An alanine at the end of a helix sits in the middle of this site, with side chains from both antibody chains gathered around its small methyl group. The target is a winged-helix DNA-binding domain from a response regulator of the Terrabacteria group, and the binder is an antibody Fv. Nothing here has been tested at the bench: all structures and effects on binding are model predictions.

Target sequence: MEFELLAVLAAGSGEAISRSTLLKKVWGYDGNGDTRLVNVHIQRLRAKVEDDPEKPQIIVTVRGIGYKFVTPSPLSGQTA

Starting heavy chain (HC) and light chain (LC): VH: DVQLQESGPGLVKPSQSLSLTCTVTGYSITQYQLWNWIRQFPGNKLEWMGYIFVIGYTAYNPSLKSRISITRDTSKNQFFLQLNSVTTEDTATYYCAIMDGAEWYWGQGTLVTVSA VL: DIVLTQSPTIMSVSPGEKVTLTCSASSSVSSNFLYWYQQKPGSSPKVWIYSASKLASGVPARFSGSGSGTSYSLTISSMEAEDAASYFCLQISVGLWTFGGGTKLELK

In silico complex, binder last:
């Protein structure tokens, strides 16, 4: 579930995606779902991918809109 | 200057496996991006085949799910397509591609012909 | 399970004419995840419009995108010779990305 949510955010072209859109895309809800479910899964996702979940840099809140995915800077020559 | 380059055999016999490599330069495949394989059939129809993502998470087109595998080698900065049990219907140009925000990077494509 | 239908399959237009290409979805799709691609013969596809209406980098201002739900359009306000290409729409959903069949835009 969390990786499906992250994949949807990554596919969003860096645009802010509303919680209702995320509910539909990830959970299949057609406008009837509880958008607070998105917040819970964003919190869990941040705990997995952010260096500091309290200061998120990859999964960013856009006030009044939703969440966006911020692409990390490209790095070359970095070991796996 | 991100570049993607497909490589592999251009001719595969029916019932065998198709194997392709995407070699990536200017960008690490360990980044949080969707690393895709997409093919284009004769007649120009495009089909998304699948992607590999963070920690090896994959998603596949349901029509291919029984036959497809996408893997990666982070030490070589490469990701791979394997398509099993091919038929002549799998003849297509195969592309690797990534999404990076609003930017998309595509390889040049490689033609794979499935023929006896 | 979403089918994207693009019509017409081939469109021939004169320089300076307004062009409207359509993409119809079998069920509602989110405009955030609706793309248009341009492809010229011998080249890989290039993203042209993202989020239904936003122009990719380097795309001329004569292009625009619009639509929502099941109906989307790409418009060229005045046809130029360099705009002759195939145009594909794409929708992205969890576990399935679907391309339209494309419209080949030709210069008359």
């Amino acid at each position: 579930m969390e990786f499906e949510l992250l994949a949807v955010l990554a596919a969003g072209s860096g645009e802010a995606i509303s919680r209702s859109t995320l509910l539909k895309k990830v959970w299949g809800y057609d406008g009837n779902g509880d958008t607070r479910l998105v917040n819970v899964h964003i919190q869990r996702l941040r705990a997995k991918v952010e260096d500091d979940p309290e200061k998120p840099q990859i999964i960013v809140t856009v006030r009044g809109i939703g969440y966006k995915f911020v692409t990390p800077s490209p790095l070359s020559g970095q070991t796996a | 200057d991100v570049q993607l380059q497909e490589s592999g055999p251009g001719l595969v016999k029916p019932s065998q496996s198709l194997s392709l490599t995407c070699t990536v330069t200017g960008y690490s495949i360990t980044q949080y991006q969707l690393w895709n394989w997409i093919r284009q059939f004769p007649g120009n129809k495009l089909e998304w085949m699948g992607y590999i993502f963070v920690i090896g998470y994959t998603a596949y087109n349901p029509s291919l799910k029984s036959r497809i595998s996408i893997t990666r080698d982070t030490s070589k900065n490469q990701f791979f397509l394997q398509l099993n049990s091919v038929t002549t219907e799998d003849t297509a140009t195969y592309y690797c591609a990534i999404m990076d925000g609003a930017e998309w990077y595509w390889g040049q494509g490689t033609l794979v012909t499935v023929s006896a | 399970d979403i089918v994207l239908t693009q019509s017409p399959t081939i469109m021939s237009v004169s320089p300076g004419e307004k062009v409207t290409l359509t993409c119809s979805a079998s069920s509602s799709v989110s405009s955030n995840f609706l793309y248009w691609y341009q492809q010229k013969p011998g080249s890989s596809p290039k993203v042209w419009i993202y989020s239904a209406s936003k122009l990719a980098s380097g795309v001329p201002a004569r292009f625009s995108g619009s639509g929502s739900g099941t109906s989307y359009s790409l418009t060229i306000s005045s046809m130029e010779a360099e705009d002759a290409a195939s145009y594909f729409c794409l929708q992205i959903s969890v576990g399935l990305w679907t391309f339209g069949g494309g419209t080949k835009l030709e210069l008359k």

Numbering runs sequentially along each chain. Antibody residues carry HC or LC, and the rest belong to the target. The central alanine is Ala11. The HC covers a hydrophobic surface that includes Phe3, Val49 and Phe69, while the LC faces Ser13, Glu15 and Lys25.

The first round changes LC lysine 54 to methionine, and the variant ranks lower. This CDR-L2 lysine lies against Glu15 and forms a salt bridge with it. Methionine has similar reach but no charge, and the complex cannot be placed reliably, which suggests that the charge pairing matters.

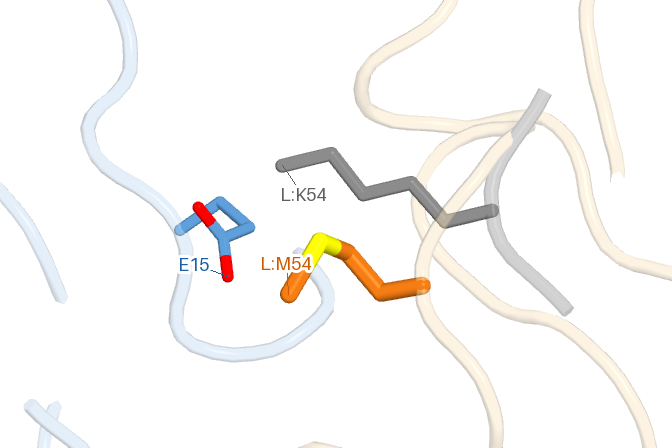
LC lysine 54 to methionine beside Glu15, with the old side chain gray, the new one orange and the target blue. Dashes in these pictures mark polar contacts in a single prediction; the description keeps to bonds found in a majority of the models.

Changing LC serine 28 to tryptophan leaves the ranking about level. Both residues only graze Lys24 from CDR-L1, so the larger ring adds no real contact here. The serine stays.

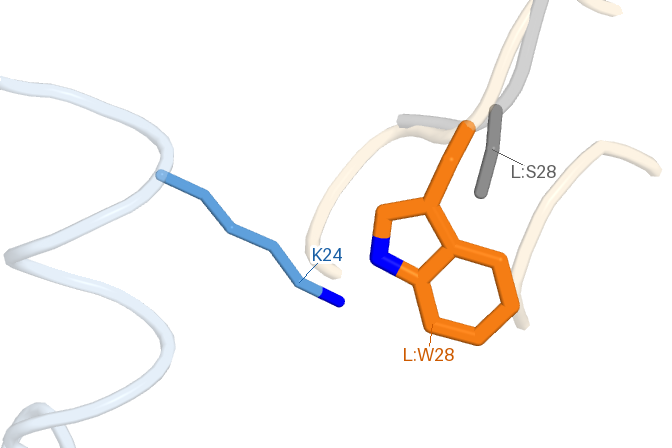
LC serine 28 to tryptophan, with Lys24.

HC alanine 102 to serine, together with LC phenylalanine 33 to tyrosine, is expected to hurt badly. HC Ala102 is at the margin of Ser13, whereas LC Phe33 nestles among Val8, Ala11, Gly12, Ile17 and Lys25. Each mutation adds a hydroxyl, but with no dependable model of the complex, neither can be singled out.

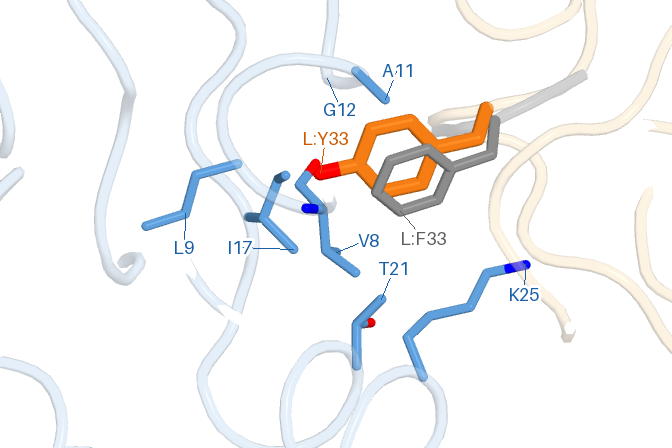
LC phenylalanine 33 to tyrosine, laid onto the earlier pose among Val8, Ala11, Gly12, Ile17 and Lys25.

With HC isoleucine 55 to phenylalanine, no real change is expected. Either side chain rests against Phe3 from CDR-H2, so this spot seems to accept a branched or an aromatic hydrophobe. The isoleucine is kept.

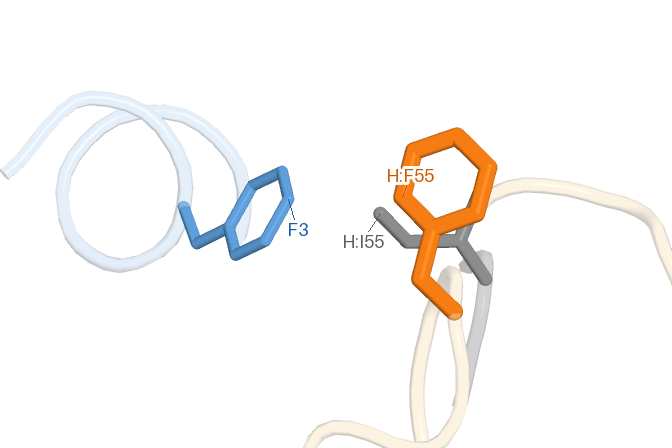
HC isoleucine 55 to phenylalanine, with Phe3.

Next, HC serine 28 to isoleucine ranks lower. The serine brushes Leu75, and the isoleucine adds only a glancing approach to Pro74. Meanwhile HC Asp100 loses its hydrogen bond to Thr71, a cost that may outweigh so little new contact.

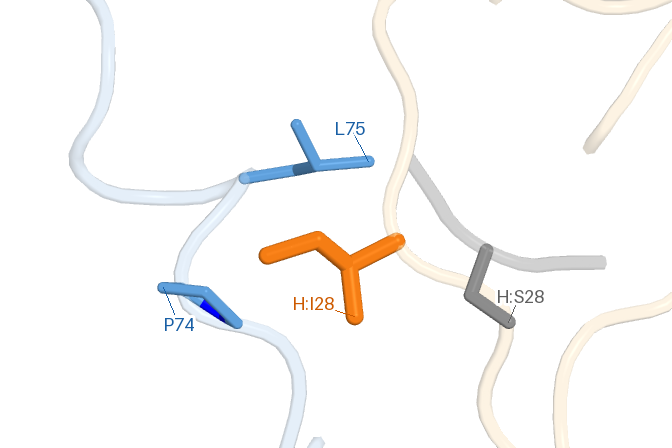
HC serine 28 to isoleucine, near Pro74 and Leu75.

HC leucine 34 to glycine ranks far lower. The leucine covers Ala10 and Ala11 from CDR-H1, and without it no trustworthy pose emerges. Glycine probably leaves a cavity over the alanines and may also loosen the loop.

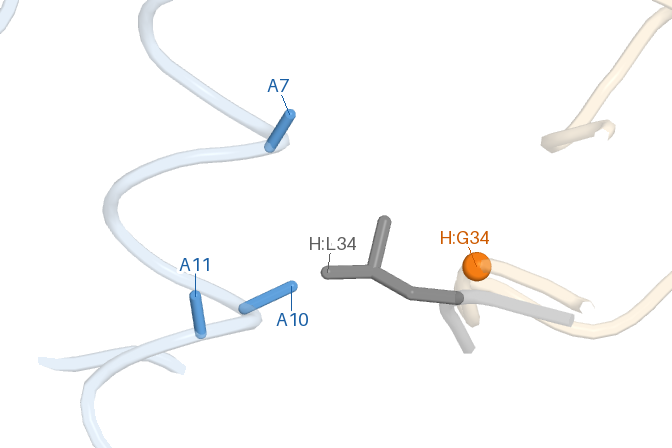
HC leucine 34 to glycine, laid onto the earlier pose by Ala7, Ala10 and Ala11.

Pairing HC tyrosine 32 to tryptophan with LC serine 93 to aspartate is expected to help. The tryptophan keeps the tyrosine's partners, Val49, Ile58, Phe69 and Pro72, and may fill that hydrophobic patch more fully. In CDR-L3, the aspartate turns a faint contact with Lys25 into a salt bridge. HC Tyr57 also gains contact with Glu4. Either mutation could be responsible, and both enter the working design.

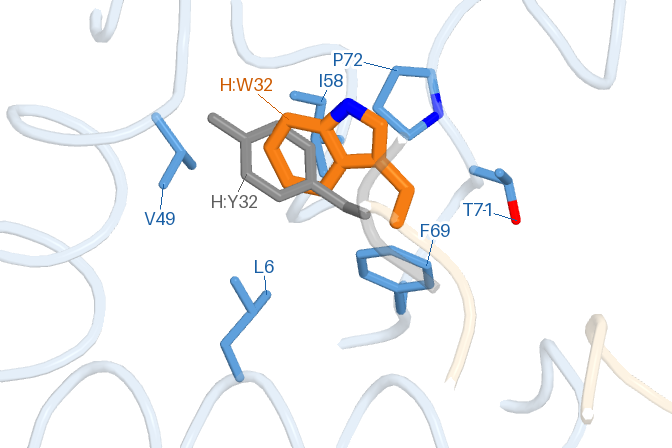
HC tyrosine 32 to tryptophan, with Val49, Ile58, Phe69 and Pro72.

A round changing HC methionine 99 to leucine ranks far below the working design. The methionine reaches from CDR-H3 to Ala11, and the variant has no reliable placement. Leucine is also hydrophobic, so the likely problem is shape: a branched side chain may not fit where a slender, flexible one does.

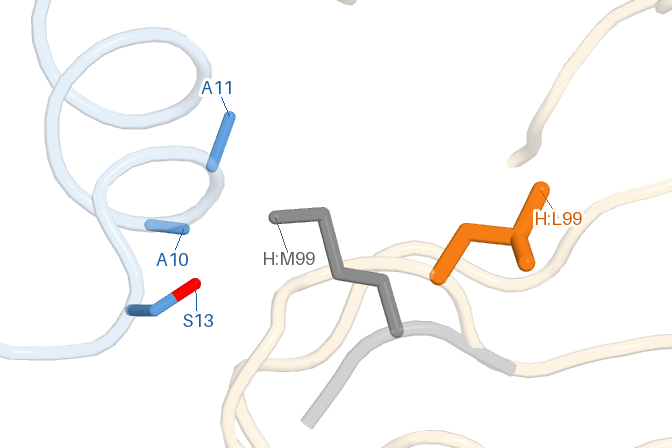
HC methionine 99 to leucine, by Ala10, Ala11 and Ser13.

The combination of HC alanine 102 to leucine, LC tyrosine 35 to serine and LC lysine 54 to arginine is expected to hurt. The leucine now presses on Ser13, and the arginine preserves the Glu15 salt bridge. LC Tyr35, however, hydrogen bonds to Ser13 and the Ala11 backbone, while the serine makes no lasting contact. Removing that large ring is a plausible cause, though it is not isolated.

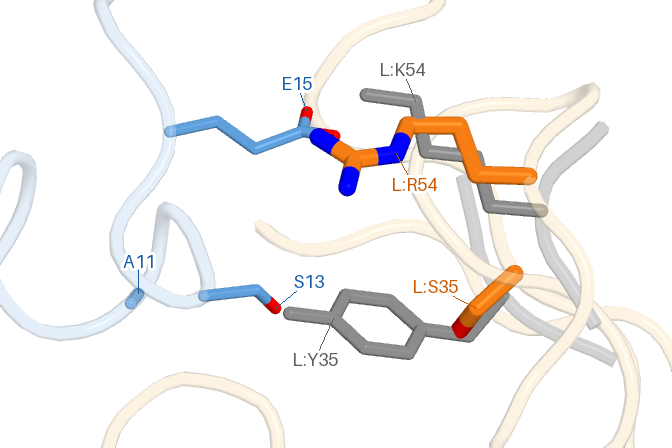
LC lysine 54 to arginine and LC tyrosine 35 to serine, with Ala11, Ser13 and Glu15.

LC serine 28 to tryptophan returns, and this time ranks higher. In the current working design the serine has a backbone hydrogen bond with Lys24, and the tryptophan trades this for packing, plausibly along the lysine's hydrocarbon stem. The mutations adopted since the earlier attempt may have brought the loop within reach. The tryptophan is carried forward.

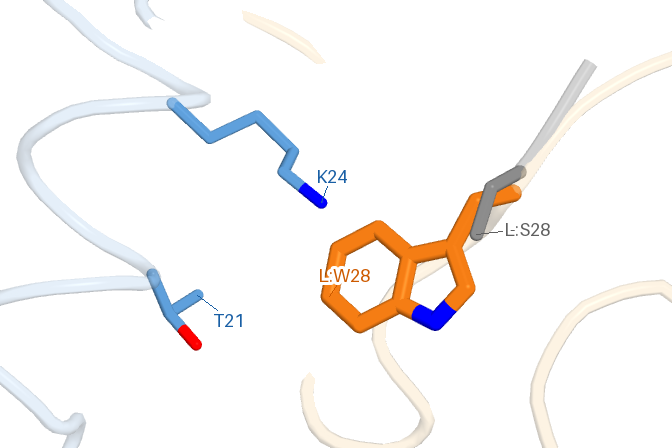
LC serine 28 to tryptophan, with Thr21 and Lys24.

Together, HC tryptophan 32 to phenylalanine, HC glycine 101 to asparagine and LC leucine 96 to isoleucine rank much lower. The pose becomes uncertain. The smaller ring could underfill the patch around Phe69, or asparagine could crowd Ser13 and Gly14, which the glycine just skims. LC Leu96 has no stable target contact to lose, and the blame cannot be divided.

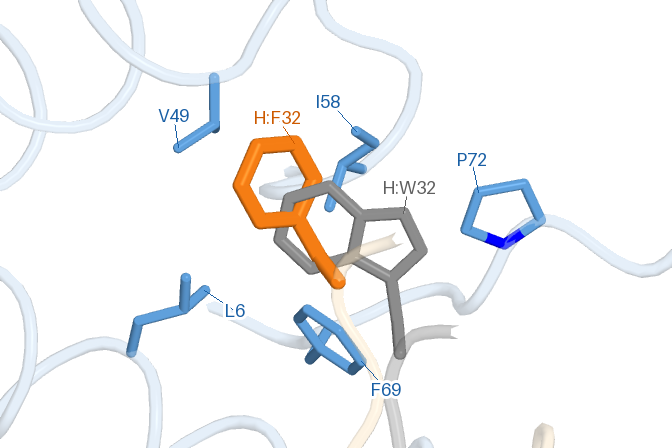
HC tryptophan 32 to phenylalanine, with Val49, Ile58, Phe69 and Pro72.

HC methionine 99 to phenylalanine, LC serine 30 to aspartate and LC valine 94 to isoleucine are jointly expected to hurt a great deal. Beforehand, LC Ser30 lightly meets Thr21 and Lys25, and LC Val94 sits against Glu4, Val8 and Val26. Afterwards there is no credible pose to inspect. Losing the methionine over Ala11 is suspect, given the leucine result, but the other mutations may contribute.

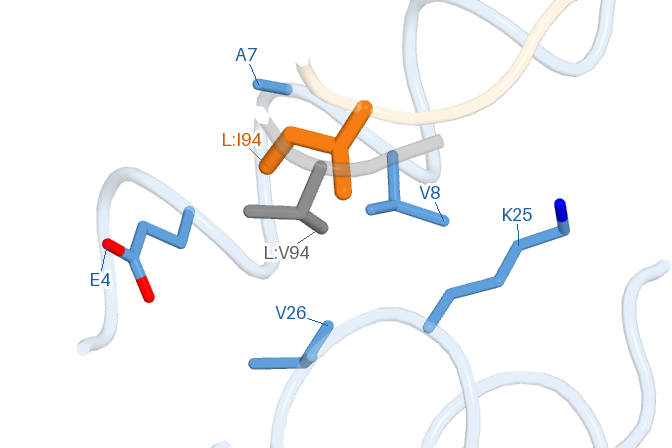
LC valine 94 to isoleucine, with Glu4, Val8 and Val26.

Changing LC isoleucine 92 to tyrosine ranks higher. The ring keeps the Ala11 contact and extends to Val8, although the backbone hydrogen bond to Lys25 disappears. Elsewhere, HC Val2 meets Leu75, and HC Tyr27 and HC Asp100 hydrogen bond to the backbones of Ser73 and Leu75, respectively. Broader coverage of the helix may be settling the whole Fv. The tyrosine joins the working design.

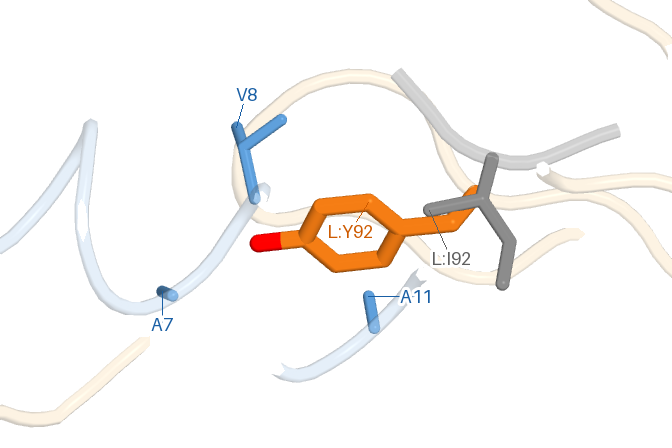
LC isoleucine 92 to tyrosine, with Ala7, Val8 and Ala11.

The next round makes HC isoleucine 55 to phenylalanine, LC phenylalanine 33 to tyrosine and LC tyrosine 35 to tryptophan, and is expected to help. HC Phe55 leaves Phe3 for Val49. LC Tyr33 retains the old packing and hydrogen bonds to the Val8 backbone, so its hydroxyl can be accommodated, despite the earlier paired result. LC Trp35 gives up both hydrogen bonds and only skirts Ala11 and Ser13, so those bonds appear dispensable here. HC Ala102 gains packing on Ser13 and HC Tyr27 on Pro74, while LC Tyr92 recovers the backbone bond to Lys25. All three mutations are kept, with no individual credit.

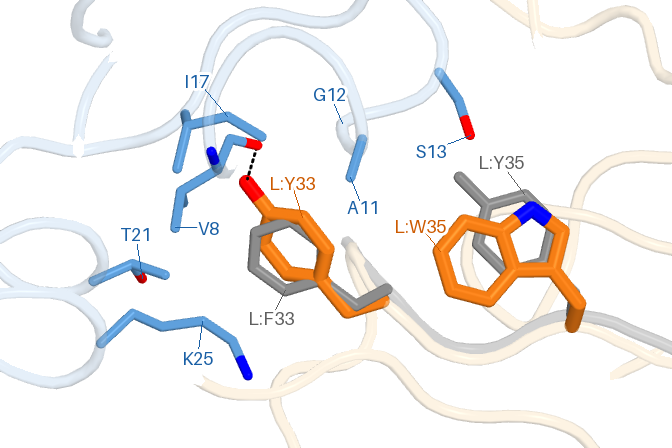
LC phenylalanine 33 to tyrosine and LC tyrosine 35 to tryptophan, with Val8, Ala11, Ser13, Ile17 and Lys25.

HC tyrosine 57 to arginine ranks about the same. Arginine still lies against Phe3 but forms no salt bridge with nearby Glu4. LC Tyr92 gains Ala7 while HC Val54 loses Phe3, perhaps an even trade. The tyrosine remains.

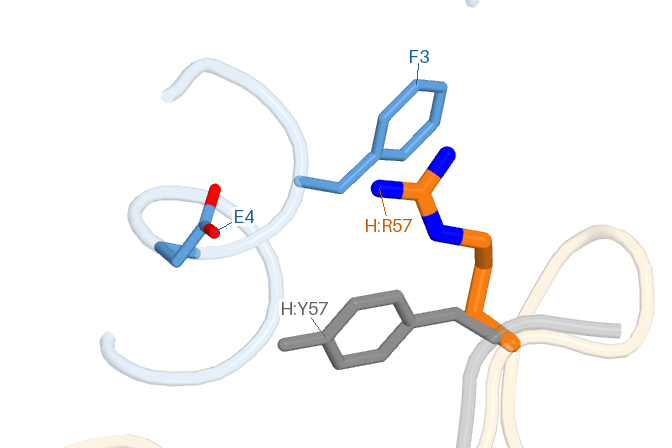
HC tyrosine 57 to arginine, with Phe3 and Glu4.

The best design carries HC Trp32 and Phe55, and LC Trp28, Tyr33, Trp35, Tyr92 and Asp93. It ranks far above the start, with a confidently predicted interface.

Its sequence: VH: DVQLQESGPGLVKPSQSLSLTCTVTGYSITQWQLWNWIRQFPGNKLEWMGYIFVFGYTAYNPSLKSRISITRDTSKNQFFLQLNSVTTEDTATYYCAIMDGAEWYWGQGTLVTVSA VL: DIVLTQSPTIMSVSPGEKVTLTCSASSWVSSNYLWWYQQKPGSSPKVWIYSASKLASGVPARFSGSGSGTSYSLTISSMEAEDAASYFCLQYDVGLWTFGGGTKLELK

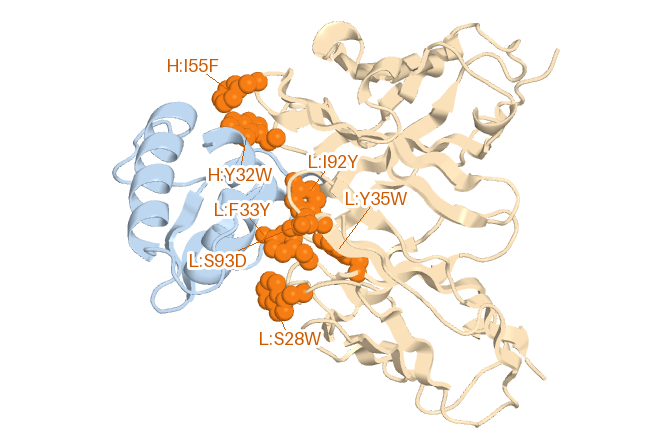
The whole final complex, with the target pale blue, the binder pale orange and the changed side chains as orange spheres.

The predictions favor close hydrophobic cover over Val8, Ala10 and Ala11: leucine at HC 34, unbranched methionine at HC 99, and aromatic rings at LC 33 and LC 92. They also favor a large aromatic at HC 32 against Val49, Ile58, Phe69 and Pro72. Around this core, the preferred design has a positive charge at LC 54 for Glu15, aspartate at LC 93 for Lys25, tryptophan at LC 28 against Lys24, and HC Tyr27 and HC Asp100 holding the stretch from Thr71 to Leu75. HC 55 and HC 57 look more tolerant.

The predictions argue against stripping the side chain from HC 34, replacing HC Met99, neutralizing LC 54, putting isoleucine at HC 28 and, less certainly, shrinking LC 35. A mutation that looks neutral, or ranks lower in company, can still belong in a higher-ranking design once its surroundings change.